# Reshaping a minibinder against DNA polymerase III subunit chi

Our target is DNA polymerase III subunit chi from Burkholderiales.

Here is the target sequence we work with: MGKVEFHHGVGDKLSYACRLLRKAYKAGAKVVVTGDAATLRTLDKQLWVFDDQEFLPHVMAQPGQTVPPRQHDTPIWLSVDPDTAPGERGILINLGQEMPPGMARFERLFDIVSSAPDDRQLGRQRWKAYAAMGWQVQPHEVKE

And here is the starting minibinder: MREELYRKLKEAVKRASELKKSPEYDQEVRFGAFMEIFKYLYKLRRAGYIDKEIKRKVILLAYDGKYEEAYKIIDEYEKRVKSR

The two are predicted to dock like this:
């Protein structure tokens, strides 16, 4: 049964995601990030310029794209469909407003909720759903 | 060492610009061309040969496929630091 790290009170989801991904990368973790296509496209671009000192290897898999096998070991994988990510990856980061597809494949889920009222409401709905599915939900209040 | 890295960076940007005109220019070719540009910017930055703001600007232009603008910025910056 998996664990959900529920991060709420976030000011800027993409900035927060970049910092979380840097921490995960430095820890040697392999991560999938999911959300809507526009959000992932923006994150992909931001990851190239986020940290002047650190190279954060990442790839964005487009729907229908065949990603070359040499990229399959990339530690940060951005996809609207986490089930298509190659290999074993322990962490899923949800930047979207819906329940993330394919979450059962992952040991840890990070669910990121901004301070916006609509996002908080949808986040609460996801929290209840995770708990109902038997996932262990651990809240983390973020003050940004 | 500085001159060689700048030469390789400018060659990578030129190559990316030429590839963009090719009928074979797809997302994989674009990504490969971008990675080559990123590699030399990273090396220049680690060596202290390029400002953080210039590196960021060139990365963003290259990501958007604006290779002529990227080349201009690189060339102008290189000339400016050579004249010091």

Nothing here is measured at the bench: all structures and effects on binding are computed predictions.

## 1. Lys52 to Arg and Arg56 to Asn

We begin on the binder's third helix, where Lys52 rests against target Asp52 and Arg56 against target Val49. With arginine and asparagine in their places, predicted binding is about the same, so the starting design remains our template, the best design so far. Both new residues keep those partners, and small gains and losses elsewhere may cancel out.

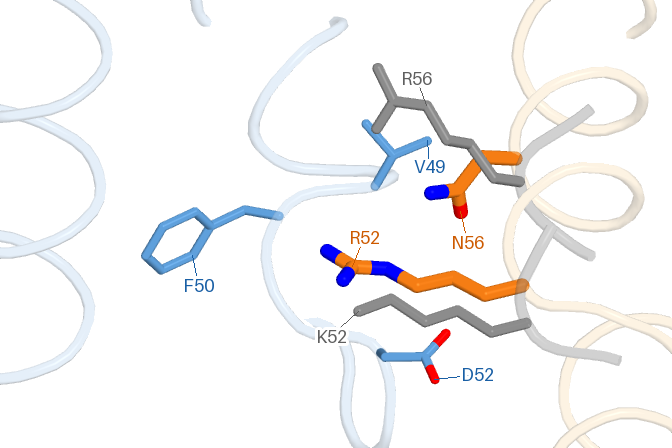
Lys52 to Arg and Arg56 to Asn, with old side chains in gray, new ones in orange, and target Val49 and Asp52 in blue. The close-ups each come from a single predicted structure, whose polar contacts are dashed; the text counts only contacts that most of the models share.

## 2. Tyr42 to Lys and Lys55 to Arg

Binder Tyr42, on the second helix, lies against target Phe55. Lys55, on the third, holds target Asp52 through a salt bridge and a hydrogen bond to its backbone. Replace both, and the variant is predicted to bind worse. Lys42 only grazes the target, and Arg55 keeps the hydrogen bond without the salt bridge. Either loss could be responsible.

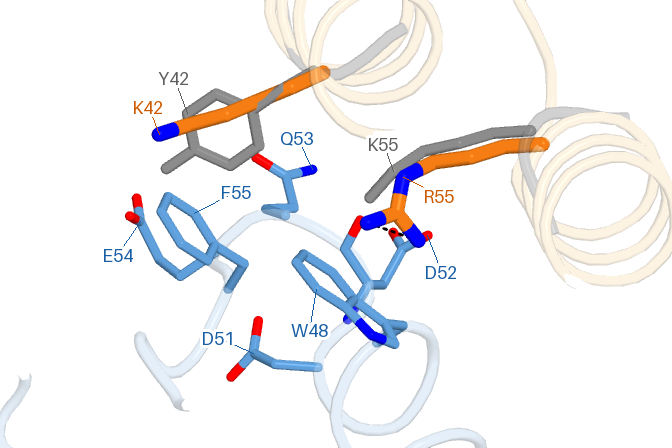
Tyr42 to Lys and Lys55 to Arg, beside target Trp48 and Asp51 through Phe55.

## 3. Arg56 to Ile and Ile59 to Leu

Both of these third-helix residues touch target Val49. What happens with isoleucine and leucine there? The modelled interaction gets weaker. Both still reach Val49, and binder Glu28 even gains a salt bridge to target Arg70, so the contacts don't explain the result.

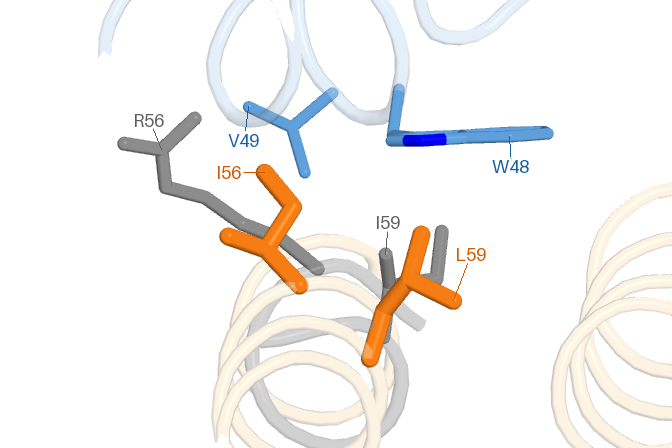
Arg56 to Ile and Ile59 to Leu, near target Trp48 and Val49.

## 4. Glu28 to Tyr and Ile59 to Ala

Now we enlarge the second helix's Glu28, which leans on target Pro68, and shrink Ile59, beside target Val49. This variant underperforms badly in silico, with no reliable placement on the target. Alanine may leave too little hydrophobic surface against Val49, though the tyrosine could also contribute.

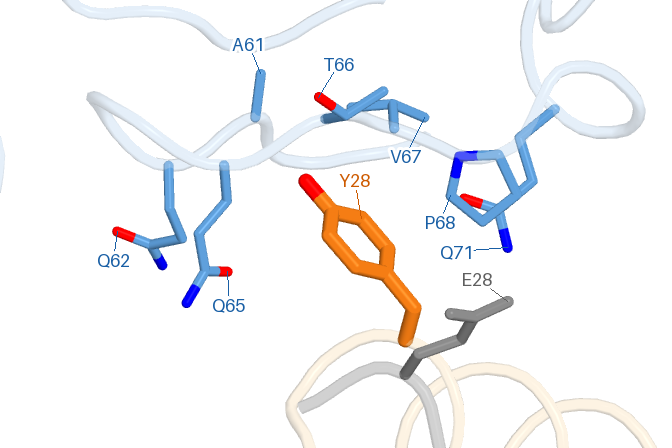
Glu28 to Tyr, with target residues including Gln65, Pro68 and Gln71.

## 5. Phe34 to Val and Tyr63 to Val

These binder rings meet target Trp48 from the second and third helices. Tyr63 also touches target Lys45 and hydrogen-bonds to target Asp44. Turning both into valine is expected to hurt. The valines still reach Trp48, but position 63 loses its other partners, probably because valine is short and has no hydroxyl.

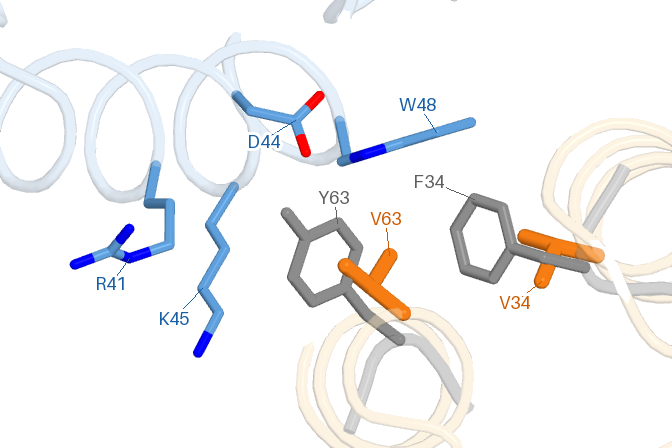
Phe34 to Val and Tyr63 to Val, around target Asp44, Lys45 and Trp48.

## 6. Glu28 to Gln and Leu60 to Pro

Here Glu28, next to target Pro68, loses its charge, while the third helix's Leu60, against target Lys45 and Val49, becomes proline. The modelled interface deteriorates sharply, and no dependable bound arrangement emerges. Proline is the natural suspect, since it lacks the backbone amide hydrogen that a helix relies on.

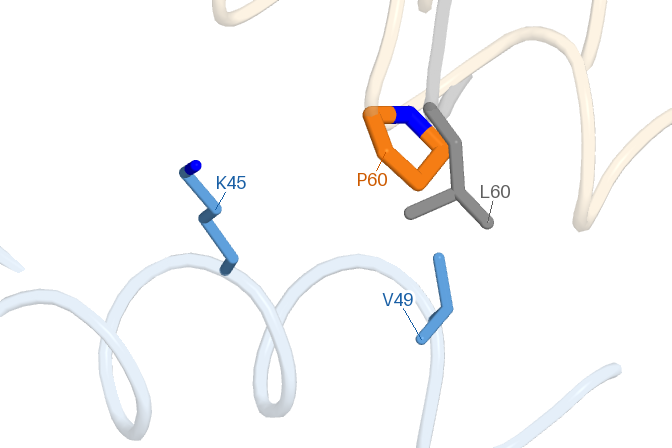
Leu60 to Pro, opposite target Lys45 and Val49.

## 7. Glu28 to Gln and Lys55 to Glu

Take the same replacement beside target Pro68, and pair it with a charge reversal at Lys55, a salt-bridge partner of target Asp52. Predicted binding is far worse, and the binder's position becomes uncertain. Repulsion between the new glutamate and that aspartate is plausible, although we never see Gln28 on its own.

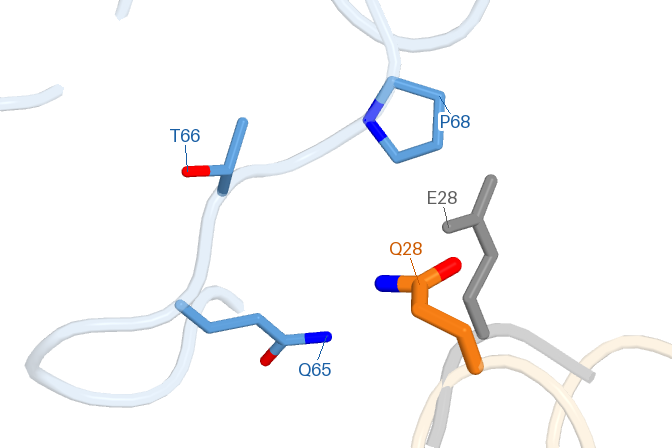
Glu28 to Gln, near target Gln65, Thr66 and Pro68.

## 8. Arg56 to Ser and Ile59 to Val

We return to two binder residues touching target Val49, and make both smaller. The modelled interaction is essentially unchanged, and we keep our template. Serine and valine both maintain the contact, which suggests that a long, positive side chain is dispensable at position 56.

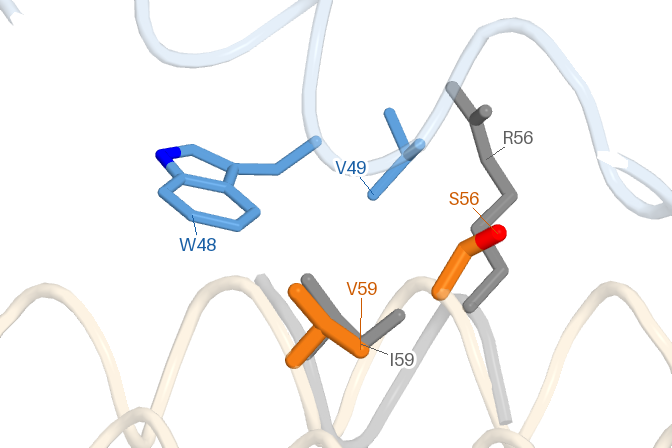
Arg56 to Ser and Ile59 to Val, beside target Trp48 and Val49.

## 9. Phe38 to Ser and Asp64 to Gln

Phe38, on the binder's second helix, nestles against target Trp48 and Phe55. Asp64, on the third, forms a salt bridge with target Lys45. Replacing them is expected to hurt a great deal. We get no trustworthy complex to inspect, but removing both an aromatic ring and a charge pair probably costs too much.

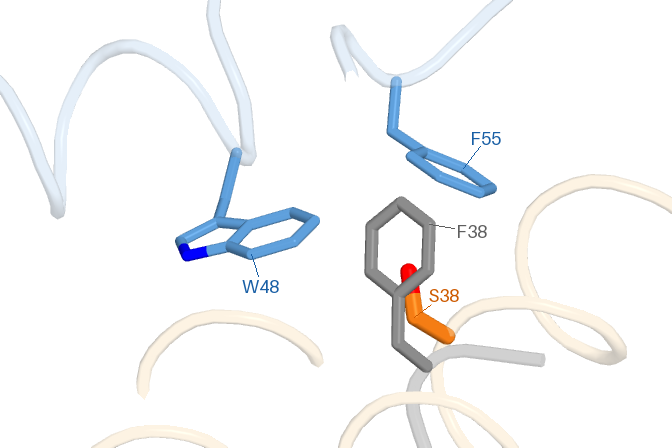
Phe38 to Ser, with target Trp48 and Phe55.

## 10. Tyr42 to Ser and Arg45 to Ile

These second-helix residues face a target loop, where Tyr42 meets the loop's Phe55 and Arg45 forms a salt bridge with its Asp52. With serine and isoleucine, the modelled interaction gets much weaker. The binder finds no convincing position, perhaps because it has given up both a ring and a positive charge suited to that loop.

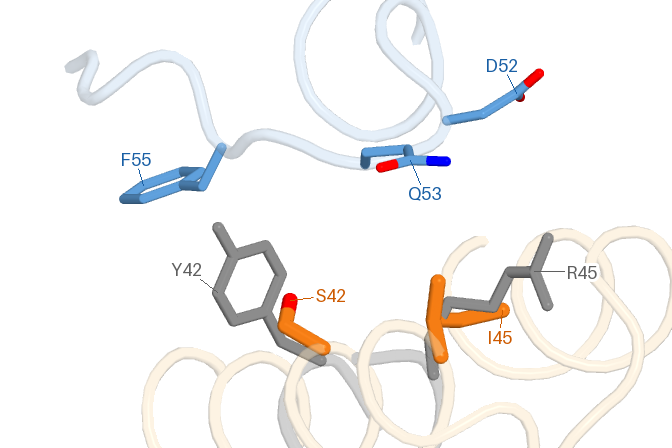
Tyr42 to Ser and Arg45 to Ile, facing target Asp52, Gln53 and Phe55.

## 11. Arg56 to Met and Leu60 to Tyr

Binder Arg56 and Leu60 share target Val49, and Leu60 also touches target Lys45. Put in methionine and tyrosine, and the variant underperforms in silico. The same partners remain, so the contacts offer no explanation. The bulky tyrosine may simply fit less comfortably.

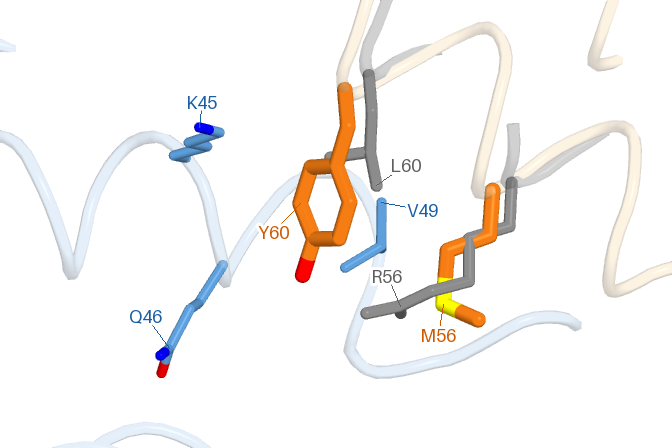
Arg56 to Met and Leu60 to Tyr, against target Lys45, Gln46 and Val49.

## 12. Lys52 to Glu and Arg56 to Met

Methionine again replaces Arg56 beside target Val49, this time with a charge reversal at binder Lys52, which touches target Asp52. The design is predicted to bind worse. Both contacts survive, but Glu52 now puts a negative charge close to the aspartate. That repulsion probably outweighs the contacts gained elsewhere, though methionine may share the blame.

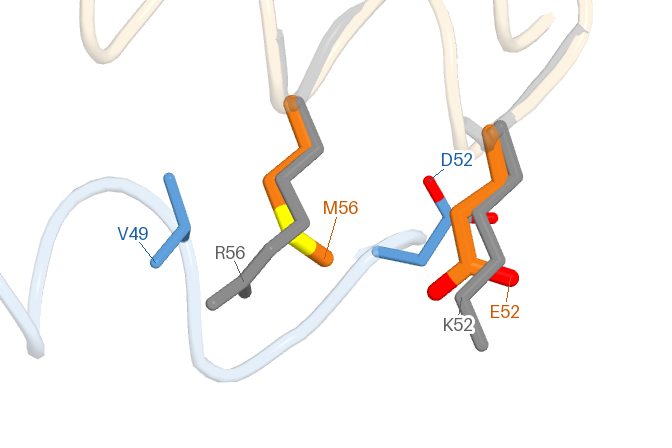
Lys52 to Glu and Arg56 to Met, near target Val49 and Asp52.

## 13. Phe31 to Val and Phe38 to Tyr

On the second helix, Phe31 touches target Trp48 and Gln71, while Phe38 touches target Trp48 and Phe55. We remove one ring and add a hydroxyl to the other. The modelled interface improves, and this variant becomes the template. Val31 has no stable partner, while Tyr38 keeps both aromatic neighbours. Those contacts don't account for the gain, and we can't separate the two replacements.

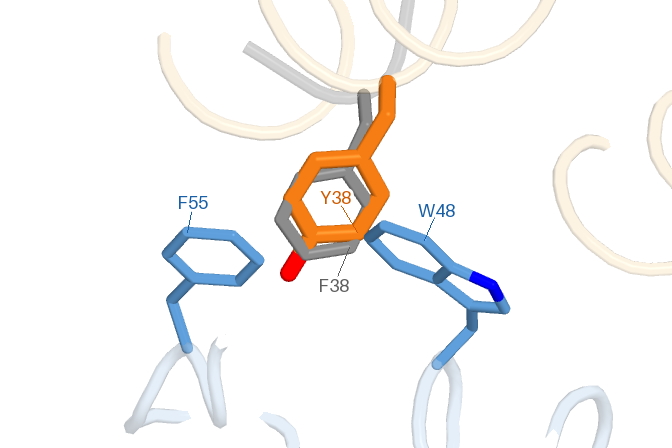
Phe38 to Tyr, beside target Trp48 and Phe55.

## 14. Tyr38 to His and Tyr63 to Met

Now we change that new Tyr38, against target Trp48 and Phe55, together with Tyr63, which spans target Asp44, Lys45 and Trp48. The variant is predicted to bind far worse, with no well-defined complex. Histidine offers a smaller, more polar ring, and methionine cannot donate the hydrogen bond to Asp44, so both may contribute.

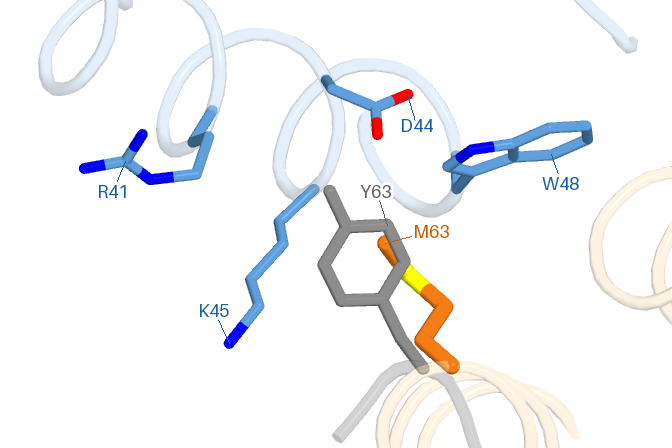
Tyr63 to Met, with target Asp44, Lys45 and Trp48.

## 15. Arg45 to Lys and Tyr63 to Asn

We keep a positive charge at Arg45, the partner of target Asp52, and a polar group at Tyr63, which hydrogen-bonds to target Asp44. In silico, this underperforms by a wide margin, and its placement is unreliable. Both new side chains are shorter, so reach and shape may matter as much as charge and polarity.

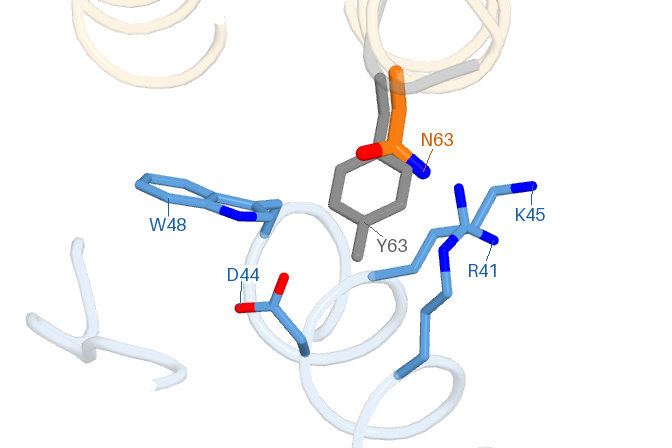
Tyr63 to Asn, with the variant laid onto the template's pose, near target Asp44, Lys45 and Trp48.

## 16. Tyr42 to Phe and Ile59 to Lys

In this template, binder Tyr42 just brushes target Gln53, and Ile59 sits against target Val49. We remove a hydroxyl from the first and give the second a charge. The modelled interface deteriorates severely, leaving no credible pose. Burying lysine against a hydrophobic valine is a likely cost, though the missing hydroxyl could matter too.

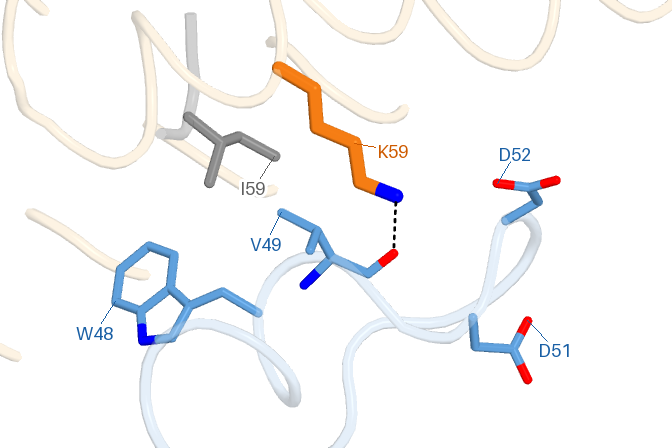
Ile59 to Lys, near target Trp48, Val49 and Asp52.

## 17. Gln27 to Glu and Lys55 to Trp

Gln27, on the second helix, skims target Gln62 and Gln65, while Lys55 has its salt bridge and hydrogen bond to target Asp52. With glutamate and tryptophan, the modelled interaction gets stronger, and both join the template. Trp55 lies across target Val49 and Asp52, and binder Arg46 gains a hydrogen bond to the backbone of target Gln53. Glu27 hardly touches the target, so the broad ring may more than repay the lost salt bridge, but its effect isn't isolated.

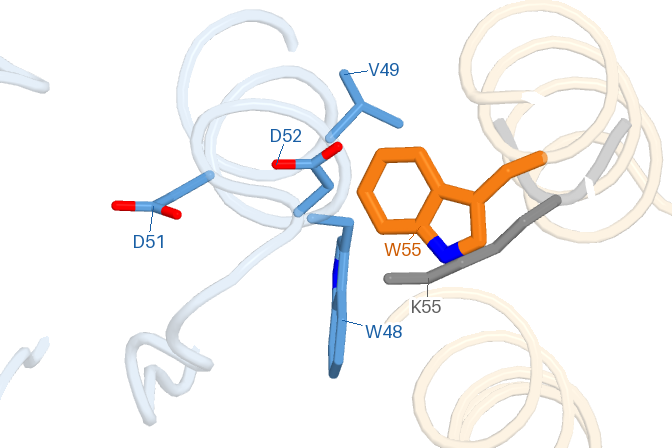
Lys55 to Trp, beside target Trp48, Val49, Asp51 and Asp52.

## 18. Trp55 to Arg and Arg56 to Glu

Suppose we put a positive charge in place of Trp55, over target Val49 and Asp52, and reverse the charge of Arg56, beside Val49. The pair is expected to hurt greatly. Arg55 touches Asp52 without a salt bridge and loses Val49, while Glu56 keeps its contact. Losing the ring and adding an acid near an acidic loop are both plausible causes.

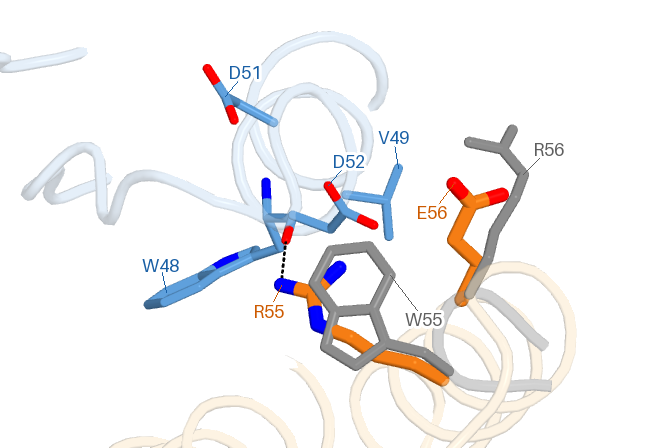
Trp55 to Arg and Arg56 to Glu, with target Val49, Asp51 and Asp52.

## 19. Val31 to Phe and Arg56 to Ala

Binder Val31, which has no consistent partner, returns to phenylalanine, and Arg56, against target Val49, shrinks to alanine. This variant outperforms the template in silico, and we keep both replacements. Phe31 regains target Trp48 and Gln71, and Ala56 still touches Val49. Binder Tyr38 and Tyr42 gain hydrogen bonds to the backbones of target Trp48 and Asp51, respectively, and binder Glu28 pairs with target Arg70. Together, the replacements may let the second helix settle more snugly.

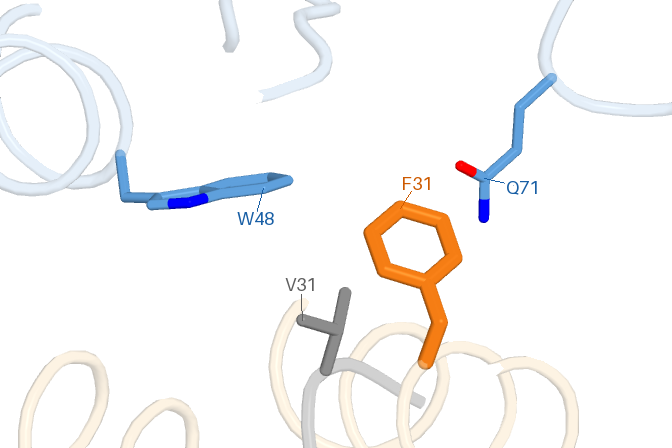
Val31 to Phe, next to target Trp48 and Gln71.

## What this target wants from a binder

Variant 19 is our best design, predicted to bind far better than the start, with a confidently modelled interface. It carries Gln27 to Glu, Phe38 to Tyr, Lys55 to Trp and Arg56 to Ala.

Here is its sequence: MREELYRKLKEAVKRASELKKSPEYDEEVRFGAFMEIYKYLYKLRRAGYIDKEIWAKVILLAYDGKYEEAYKIIDEYEKRVKSR

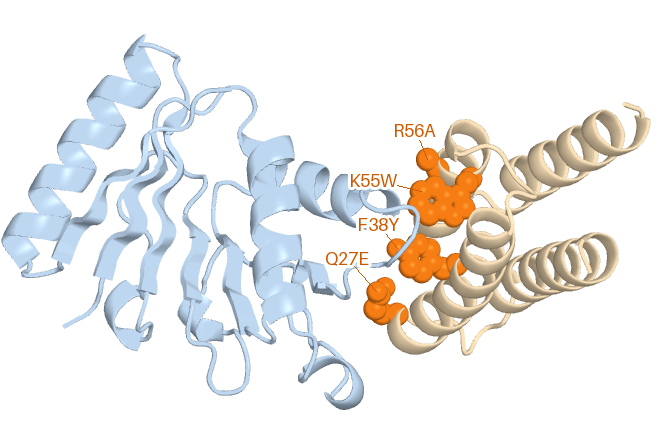
The final complex, with the target in pale blue, the binder in pale orange, and side chains that differ from the start as orange spheres.

First, the predictions favor a largely aromatic surround for target Trp48, built from binder Phe31, Phe34, Met35, Tyr38 and Tyr63. The tyrosines add hydrogen bonds, and every variant lacking Tyr63 fares worse, though each carries a second replacement.

Around target Val49, they favor hydrophobic binder residues, Trp55, Ile59 and Leu60, while position 56 can be small. Along the target's acidic loop, they favor binder Tyr42 and the positive Arg45, Arg46 and Lys52. The binder's Glu28 and Asp64 suit the positive charges of target Arg70 and Lys45.

Because replacements come in pairs, each lesson about a single position is an inference. With that caution, the predictions favor keeping new acids away from target Asp52, charge out of position 59 and proline out of the third helix, and preserving large rings at binder positions 38, 42 and 63.